# Substitutions in a minibinder against a MerR family regulator

The target is a MerR family transcriptional regulator from Bacillota, possibly a single domain of the protein.

Target sequence: MNITEAGKQTSLTPNTLRYYERIGLIPPVARNKGGTREYTSKDLCWIEFIKTMRSAGLSPGNFDRICRLVTARRHLAGSP

Starting binder sequence: SNEEQMEYVRREAEEGKREYKRTIKRAKRIEKAILSEEELAEFRRLVARIKRAYRKFRRSAEKLLAVIAAEAQ

The predicted pose of the binder on its target:
Amino acid sequence: MNITEAGKQTSLTPNTLRYYERIGLIPPVARNKGGTREYTSKDLCWIEFIKTMRSAGLSPGNFDRICRLVTARRHLAGSP
Amino acid sequence: SNEEQMEYVRREAEEGKREYKRTIKRAKRIEKAILSEEELAEFRRLVARIKRAYRKFRRSAEKLLAVIAAEAQ
């Protein structure tokens, strides 16, 4: 499948898909006869793994922000 | 190589599992300290999103390992 279809299936932009390949987060994607990237099911599995790893492996900013807000409200009634 | 790719995926999956476990443990402590029912419900929805994200990560690792292993045969 082409980069547009791969982006739709993984919910990523074509620029993000090229970036993943450029910096080595995924293995190089093969080209077809016309020199265009042709994504395989293995490539999509790699992309999904990297995408979900970045979502799950990072401390979510929203999680930390909410925790600080809840703690701060309680802190006004108690200690730090 | 396929062996190197599988080792990388396994290592990242184990690191992600450890990070997830720490996050859930912290979430349980924070949940106990929330007094507002509205804030508690919102916090529980956030934790549910984190749990779903981890399940997707775990499943993606399993699927990728299976695909790499099948190619190595």

All structures here are computed, and every outcome reflects a predicted interface rather than a measured affinity.

## Mutant 1: K17R/E71D

Binder Lys17, in helix 1, has no lasting contact with the target, while Glu71, in helix 2, lies against target Lys42 and forms a salt bridge with it. With K17R/E71D, predicted binding is unchanged. Arg17 also stays clear of the target, and Asp71 keeps the salt bridge, which probably makes its shorter reach tolerable. The starting sequence remains the working design.

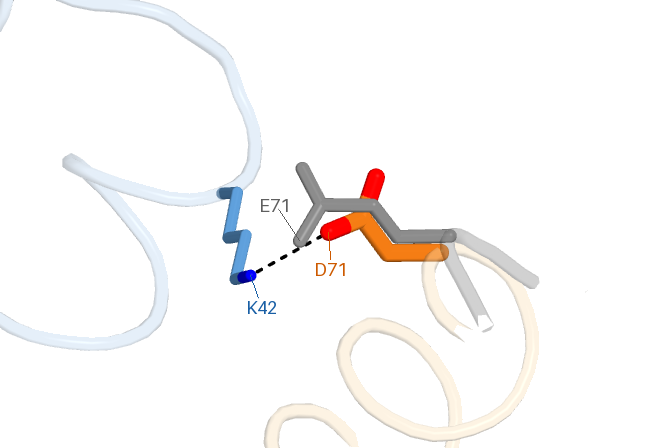
E71D beside target Lys42, with the old side chain in gray, the new one in orange and target residues in blue. Each close-up shows one of several predicted models, with close polar atoms joined by dashes; the text goes by what most predictions agree on, which may be fewer bonds.

## Mutant 2: E39L

Glu39, in binder helix 2, rests against target Arg73 and pairs with its charge. E39L scores level with the working design and is not kept. Leu39 only grazes Arg73, but binder Glu42 takes over the salt bridge, which may make up for the loss.

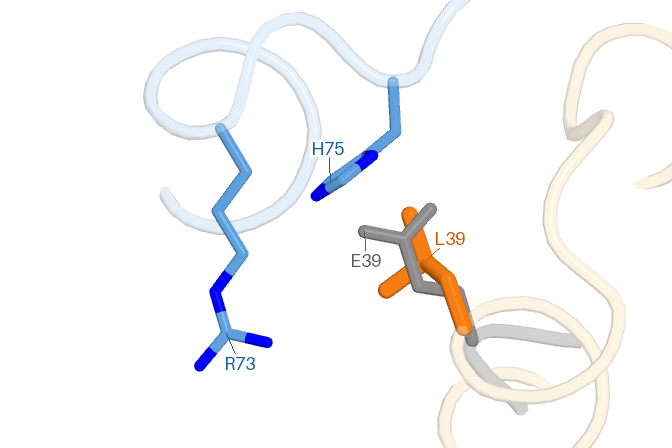
E39L with target Arg73 and His75.

## Mutant 3: V9W/I68A

Binder Val9 in helix 1 touches target Trp46 and Phe49, and binder Ile68 in helix 2 also meets Trp46. V9W/I68A is strongly disfavored by the calculation and is dropped. The mutant cannot be placed reliably, so its contacts are unknown. Tryptophan could crowd the aromatic patch, and alanine could leave it poorly covered, but the two effects cannot be separated.

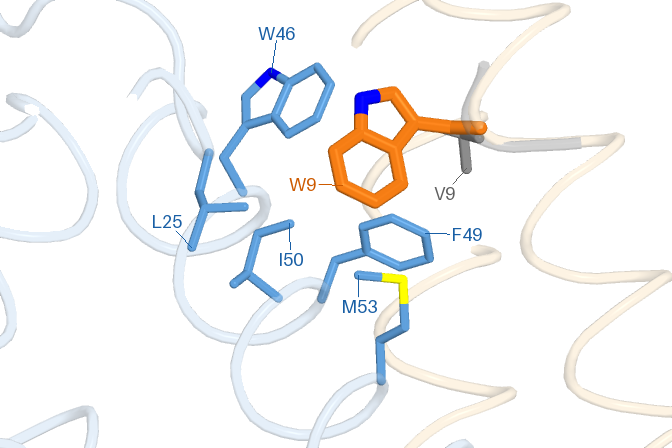
V9W, overlaid on the working design's pose, with target Leu25, Trp46, Phe49, Ile50 and Met53.

## Mutant 4: R26E/A33E

In binder helix 1, Arg26 forms a salt bridge with target Asp64, and Ala33 makes a backbone hydrogen bond to target Arg74. The modelled interaction is about as strong with R26E/A33E as without it. Neither glutamate holds a persistent target contact, so the original links appear dispensable in this background, at least when changed together. Neither substitution is carried forward.

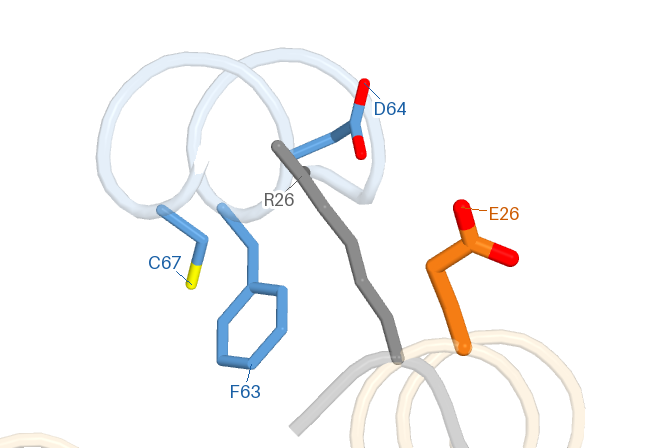
R26E with target Phe63, Asp64 and Cys67.

## Mutant 5: F43M

Binder Phe43, in helix 2, sits against target Phe63 and Cys67. F43M makes no appreciable difference to predicted binding, and phenylalanine stays. Met43 retains the Phe63 contact but loses Cys67, amid small shifts elsewhere. A flexible hydrophobic side chain seems able to do most of the ring's job.

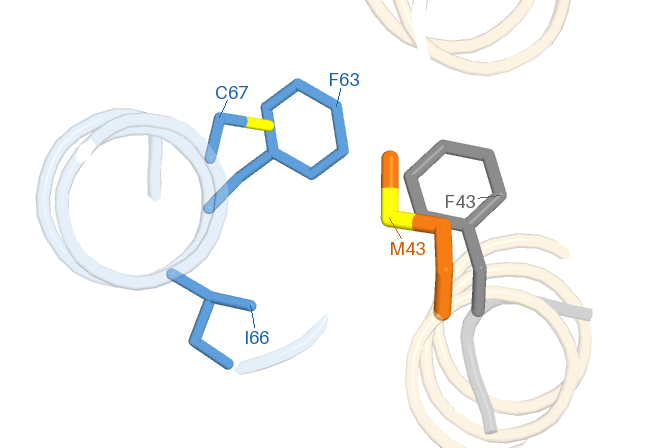
F43M with target Phe63, Ile66 and Cys67.

## Mutant 6: Q5W

Gln5, early in binder helix 1, leans on target Trp46. Q5W scores below the working design and is discarded. No trustworthy pose emerges to explain the result, though the indole ring may simply be too bulky for this edge of the interface.

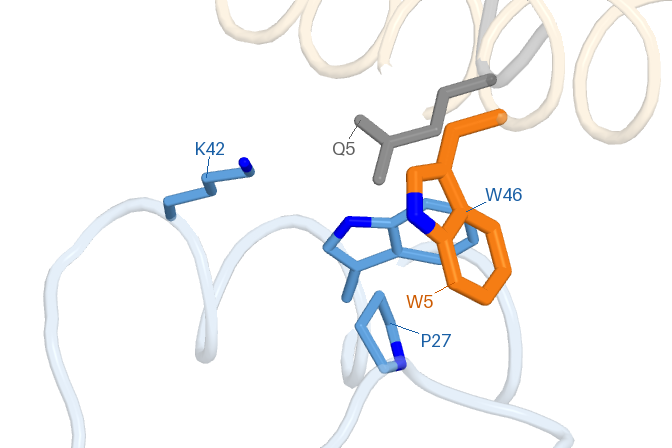
Q5W with target Pro27, Lys42 and Trp46.

## Mutant 7: T23K

Thr23, in binder helix 1, contacts target Phe63. With T23K, predicted binding is improved. Lys23 brushes Phe63 and the target stretch from Ala56 to Ser59, and binder Arg26 gains a contact with target Cys67. These light contacts do not fully explain the gain, but lysine's length may let it reach backbone carbonyls where the target helix gives way to a loop. T23K enters the working design.

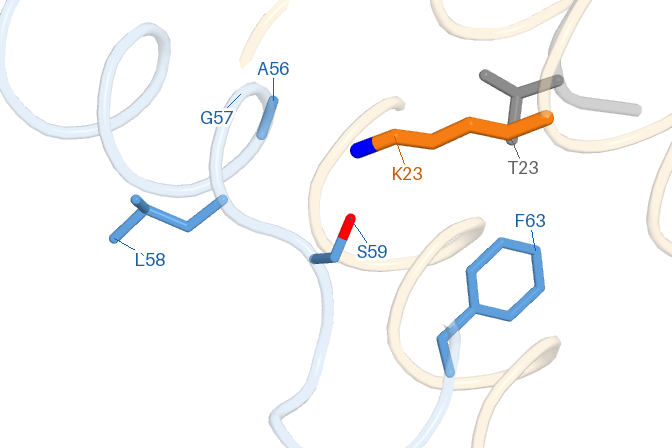
T23K with target Ala56, Gly57, Leu58, Ser59 and Phe63.

## Mutant 8: Q5K

In the updated model, binder Gln5 hydrogen-bonds to target Lys42 as well as touching Trp46. The calculation has no clear preference between Q5K and the working design, so glutamine is retained. Lys5 preserves the Trp46 contact while bringing a positive charge close to Lys42. Given the tryptophan result, a slim, flexible shape may matter more here than charge.

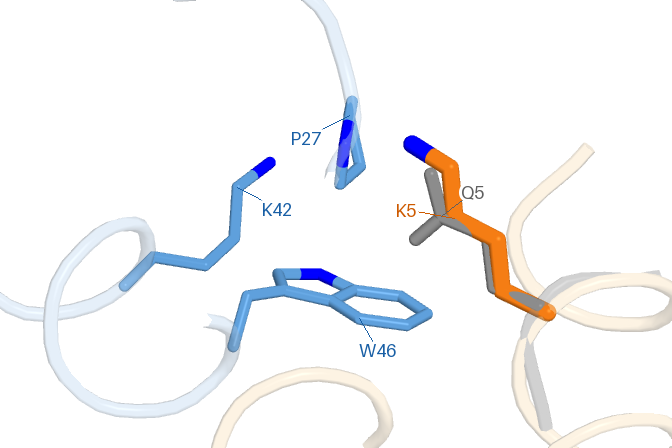
Q5K with target Pro27, Lys42 and Trp46.

## Mutant 9: R26W

Binder Arg26 now combines its salt bridge to target Asp64 with a contact to Cys67. R26W makes the modelled interaction weaker and is rejected. Trp26 lies against target Phe63 and Cys67, but the salt bridge is gone, binder Ala27 loses target Phe63, and binder Ile30 loses target Val70. Since R26E/A33E was tolerated earlier, the cost may come from disturbed local packing, or from a dependence on arginine that arose with Lys23.

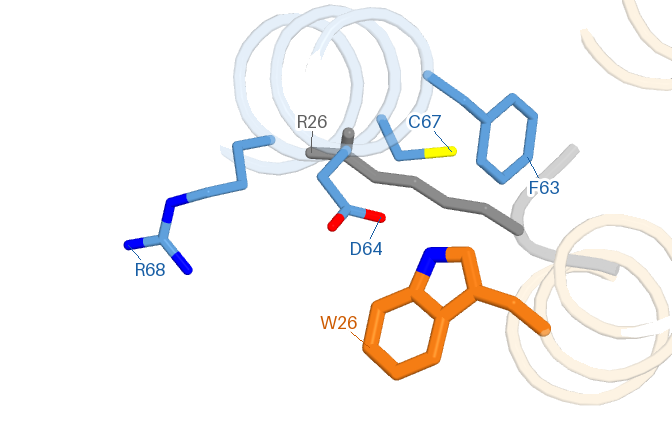
R26W with target Phe63, Asp64, Cys67 and Arg68.

## Mutant 10: E12Q/A53D

Binder Glu12 in helix 1 lies against target Phe49 and Met53, while binder Ala53 in helix 2 only skims target Ser55 and Ala56. E12Q/A53D is predicted to stabilize the complex. Gln12 keeps the same partners, and Asp53 makes firmer contact with Ser55. A neutral amide should be easier than a carboxylate to shelter beside hydrophobic residues, but either substitution could be responsible. Both join the working design.

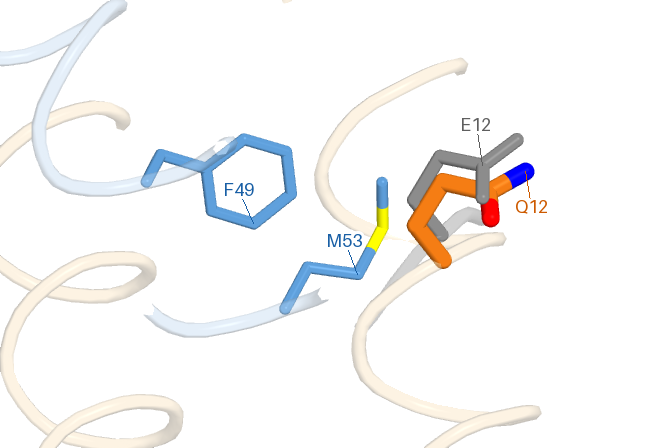
E12Q with target Phe49 and Met53.

## Mutant 11: S60N

Ser60, in binder helix 2, touches target Glu48 and hydrogen-bonds to Thr52. S60N scores above the working design and is adopted. Asn60 keeps both interactions and adds a hydrogen bond to the Glu48 backbone. Further along the helix, binder Glu42 gains a hydrogen bond to target Asn62, and binder Leu46 meets target Pro60 and Asn62, although the Lys23 contact with target Phe63 and the Asp53 contact with target Ser55 lapse. The benefit may come from a better seating of helix 2 as a whole.

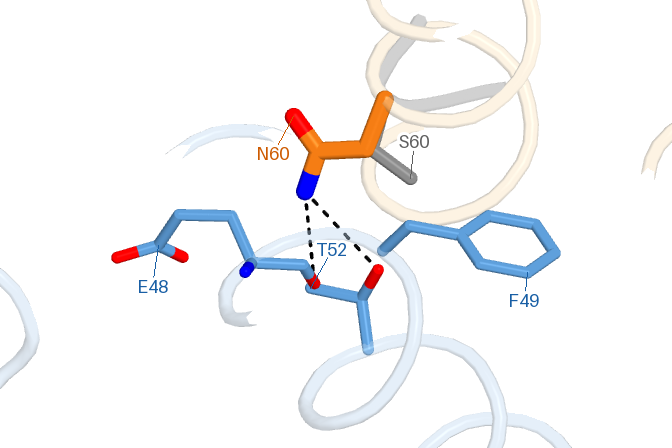
S60N with target Glu48, Phe49 and Thr52.

## Mutant 12: Q12M

Binder Gln12 sits against target Phe49 and Met53. With Q12M, predicted binding is sharply reduced, and glutamine stays. Met12 touches the same residues, so the local contacts do not explain the drop. At a distance, binder Glu42 and Leu46 lose their newly gained contacts with the target loop at Pro60 and Asn62, suggesting a shift in how the binder sits.

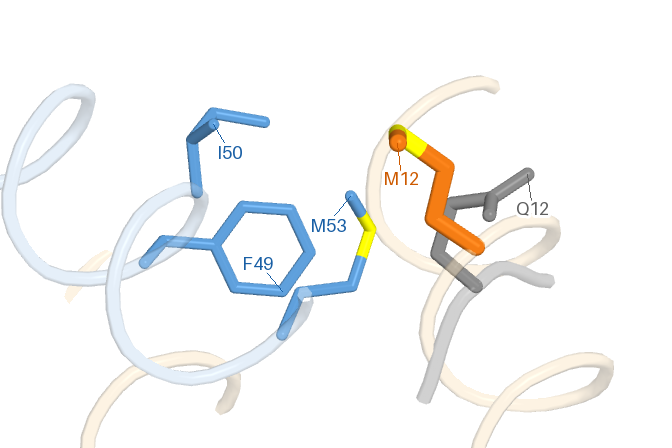
Q12M with target Phe49, Ile50 and Met53.

## Mutant 13: I68R

Binder Ile68 covers part of target Trp46. I68R scores far below the working design and is abandoned. The complex has no dependable pose, as was also true when alanine occupied this position alongside V9W. A reasonable inference is that Trp46 needs a substantial hydrophobic partner here, which neither a charged side chain nor a very small one supplies.

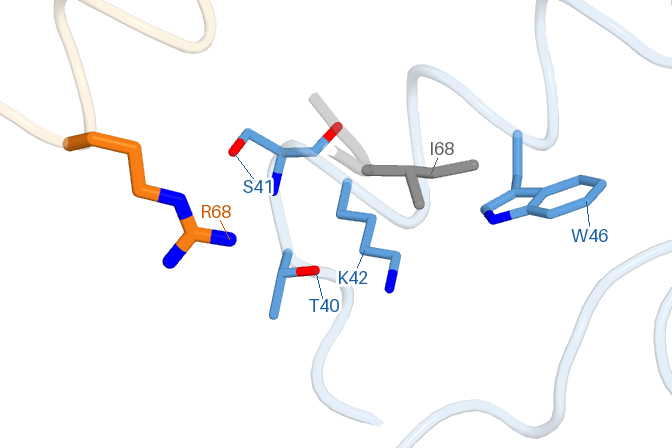
I68R, overlaid on the working design's pose, with target Thr40, Ser41, Lys42 and Trp46.

## Mutant 14: E19R/A33E

In binder helix 1, Glu19 makes glancing contact with target Gly57, and Ala33 with target Val70. Predicted binding holds steady with E19R/A33E, and the pair is not kept. Arg19 finds no regular partner, whereas Glu33 lies against target Val70 and Arg74 and forms a salt bridge with the latter. Binder Lys23 trades a hydrogen bond to the target Ala56 backbone for contact with Phe63. The new salt bridge may be too exposed to add much, or the changes may cancel.

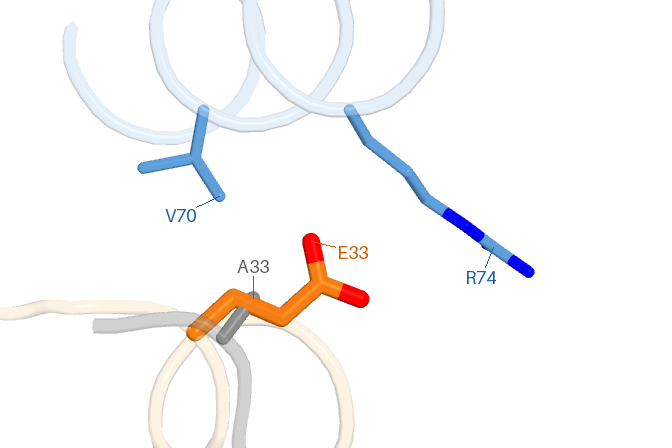
A33E with target Val70 and Arg74.

## Mutant 15: R26V

Binder Arg26 still reaches target Asp64 and Cys67. R26V is predicted to destabilize the complex severely and is not adopted. Val26 touches target Phe63 and Cys67, and binder Arg22 picks up the salt bridge to Asp64. However, binder Glu42 and Leu46 lose target Asn62, and binder Gln5 loses its hydrogen bond to target Lys42. Supplying the charge from elsewhere is apparently not enough, perhaps because arginine helps set the current pose.

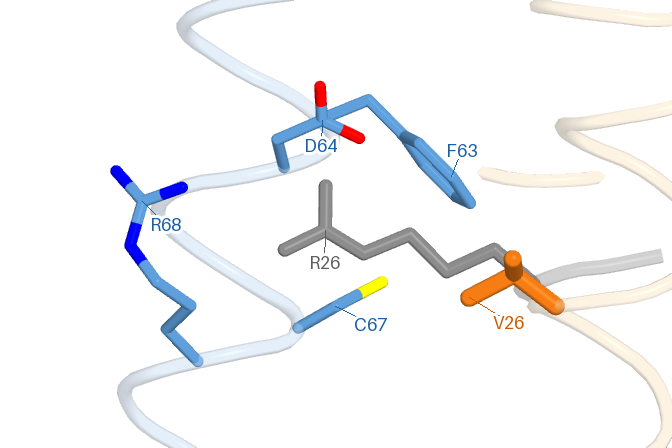
R26V with target Phe63, Asp64, Cys67 and Arg68.

## Mutant 16: E39D

Binder Glu39 forms a salt bridge with target Arg73. E39D makes the modelled interaction much weaker, so glutamate remains. Asp39, shorter by a methylene, hardly reaches Arg73. Binder Ala27 and Phe43 also lose target Phe63, and binder Glu42 loses target Asn62. Leucine was tolerated in the starting design, where Glu42 stepped in to pair with Arg73. No such replacement appears here, which may account for the difference, along with aspartate's lower helix propensity.

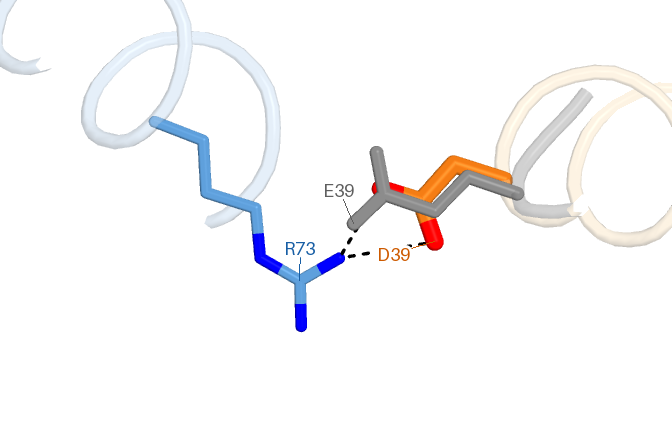
E39D with target Arg73.

## Mutant 17: L46Y

Binder Leu46, in helix 2, nestles among target Pro60, Asn62 and Phe63. The calculation heavily disfavors L46Y, and leucine is kept. Tyr46 contacts target Phe63 and Ile66 but gives up Pro60 and Asn62. Binder Ala27 and Phe43 lose Phe63, and binder Glu42 loses Asn62. Binder Lys23 and Arg26 gain contacts, but the larger ring probably disrupts the close fit around Phe63.

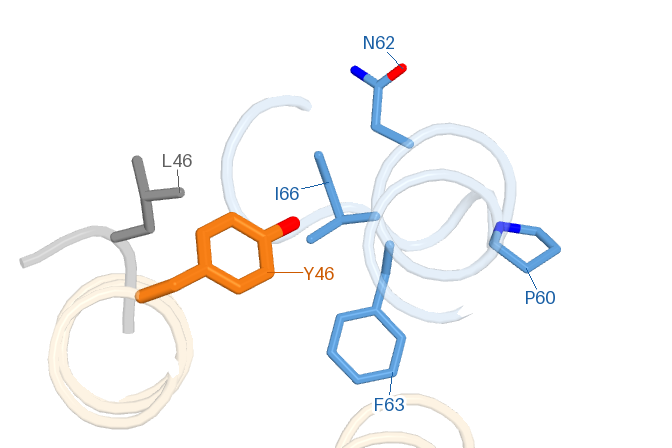
L46Y with target Pro60, Asn62, Phe63 and Ile66.

## Mutant 18: N60A

Binder Asn60 hydrogen-bonds to target Thr52 and the backbone of Glu48. N60A leaves predicted binding essentially unchanged, and asparagine stays in the working design. Ala60 rests against both residues without those bonds, and the other contacts persist. The hydrogen bonds are therefore unlikely to be the whole reason asparagine scores above serine. Alanine may compensate through a snug fit and its preference for helices.

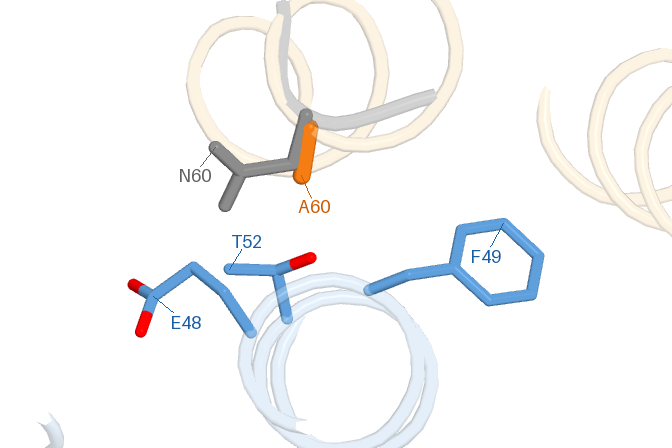
N60A with target Glu48, Phe49 and Thr52.

## Mutant 19: R26K

Binder Arg26 pairs with target Asp64 and lies along Cys67. With R26K, predicted binding is reduced, and the substitution is not taken. Lys26 keeps both interactions and adds target Phe63, while binder Arg22 also pairs with Asp64. Yet binder Glu42 and Leu46 lose their hold on the target loop at Pro60 and Asn62. Positive charge alone seems insufficient, and arginine's reach or flat guanidinium group may matter in this background.

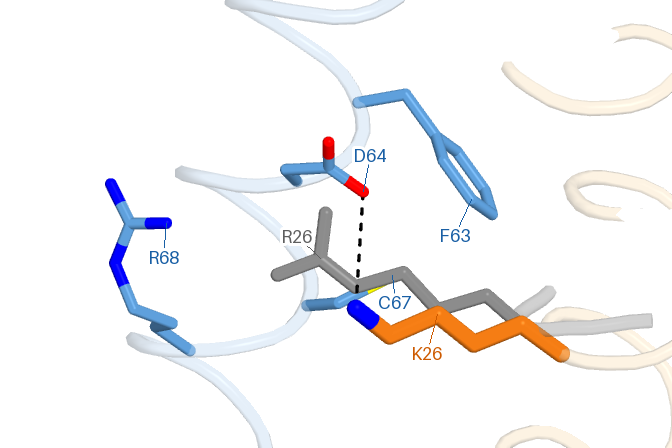
R26K with target Phe63, Asp64, Cys67 and Arg68.

## The final design

The best design is mutant 11, which carries E12Q/T23K/A53D/S60N. It scores far above the starting design, and its interface is predicted with confidence.

Final binder sequence: SNEEQMEYVRRQAEEGKREYKRKIKRAKRIEKAILSEEELAEFRRLVARIKRDYRKFRRNAEKLLAVIAAEAQ

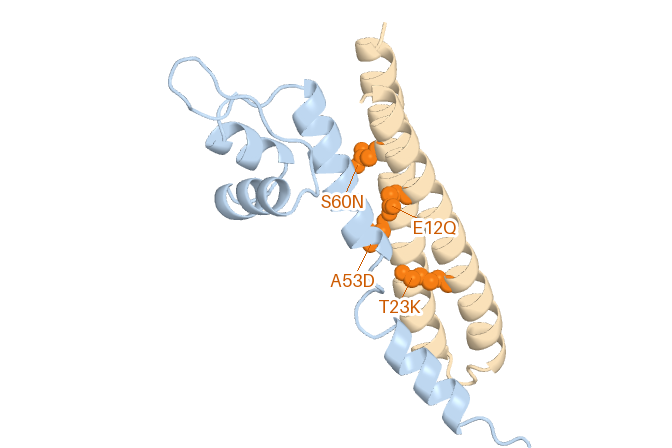
The whole final complex, with the target in pale blue, the binder in pale orange and side chains that differ from the start as orange spheres.

## What the predictions favor against this target

The predictions favor closely fitted hydrophobic cover over two target patches. Around target Trp46, Phe49 and Met53, it comes from binder Tyr8, Val9, Phe57, Ala61, Leu64 and Ile68. Around target Pro60, Phe63, Ile66, Cys67 and Val70, it comes from binder Ala27, Ile30, Ile34, Phe43, Leu46 and Ile50. Many of these were never varied, so their importance is inferred from contacts. Among those that were, isoleucine suits binder position 68 and leucine suits 46, while 43 accepts phenylalanine or methionine.

At the binder's more polar positions, the calculation favors lysine at 23, where it reaches the target Ala56 backbone, and glutamine at 12 together with aspartate at 53. Position 60 does well with asparagine or alanine, and position 5 with glutamine or lysine. In the improved designs, arginine at 26 facing target Asp64 and glutamate at 39 facing target Arg73 are preferred even to replacements of the same charge. The acid at binder position 71, opposite target Lys42, appears less sensitive to length.

The substitutions to avoid, by these predictions, are large aromatics at binder positions 5, 26 and 46, valine or lysine at 26, methionine at 12, aspartate at 39, arginine at 68, and the V9W/I68A pair. An extra contact or salt bridge does not guarantee a predicted gain, and several disfavored mutants keep local contacts while loosening those with the target loop at Pro60 and Asn62.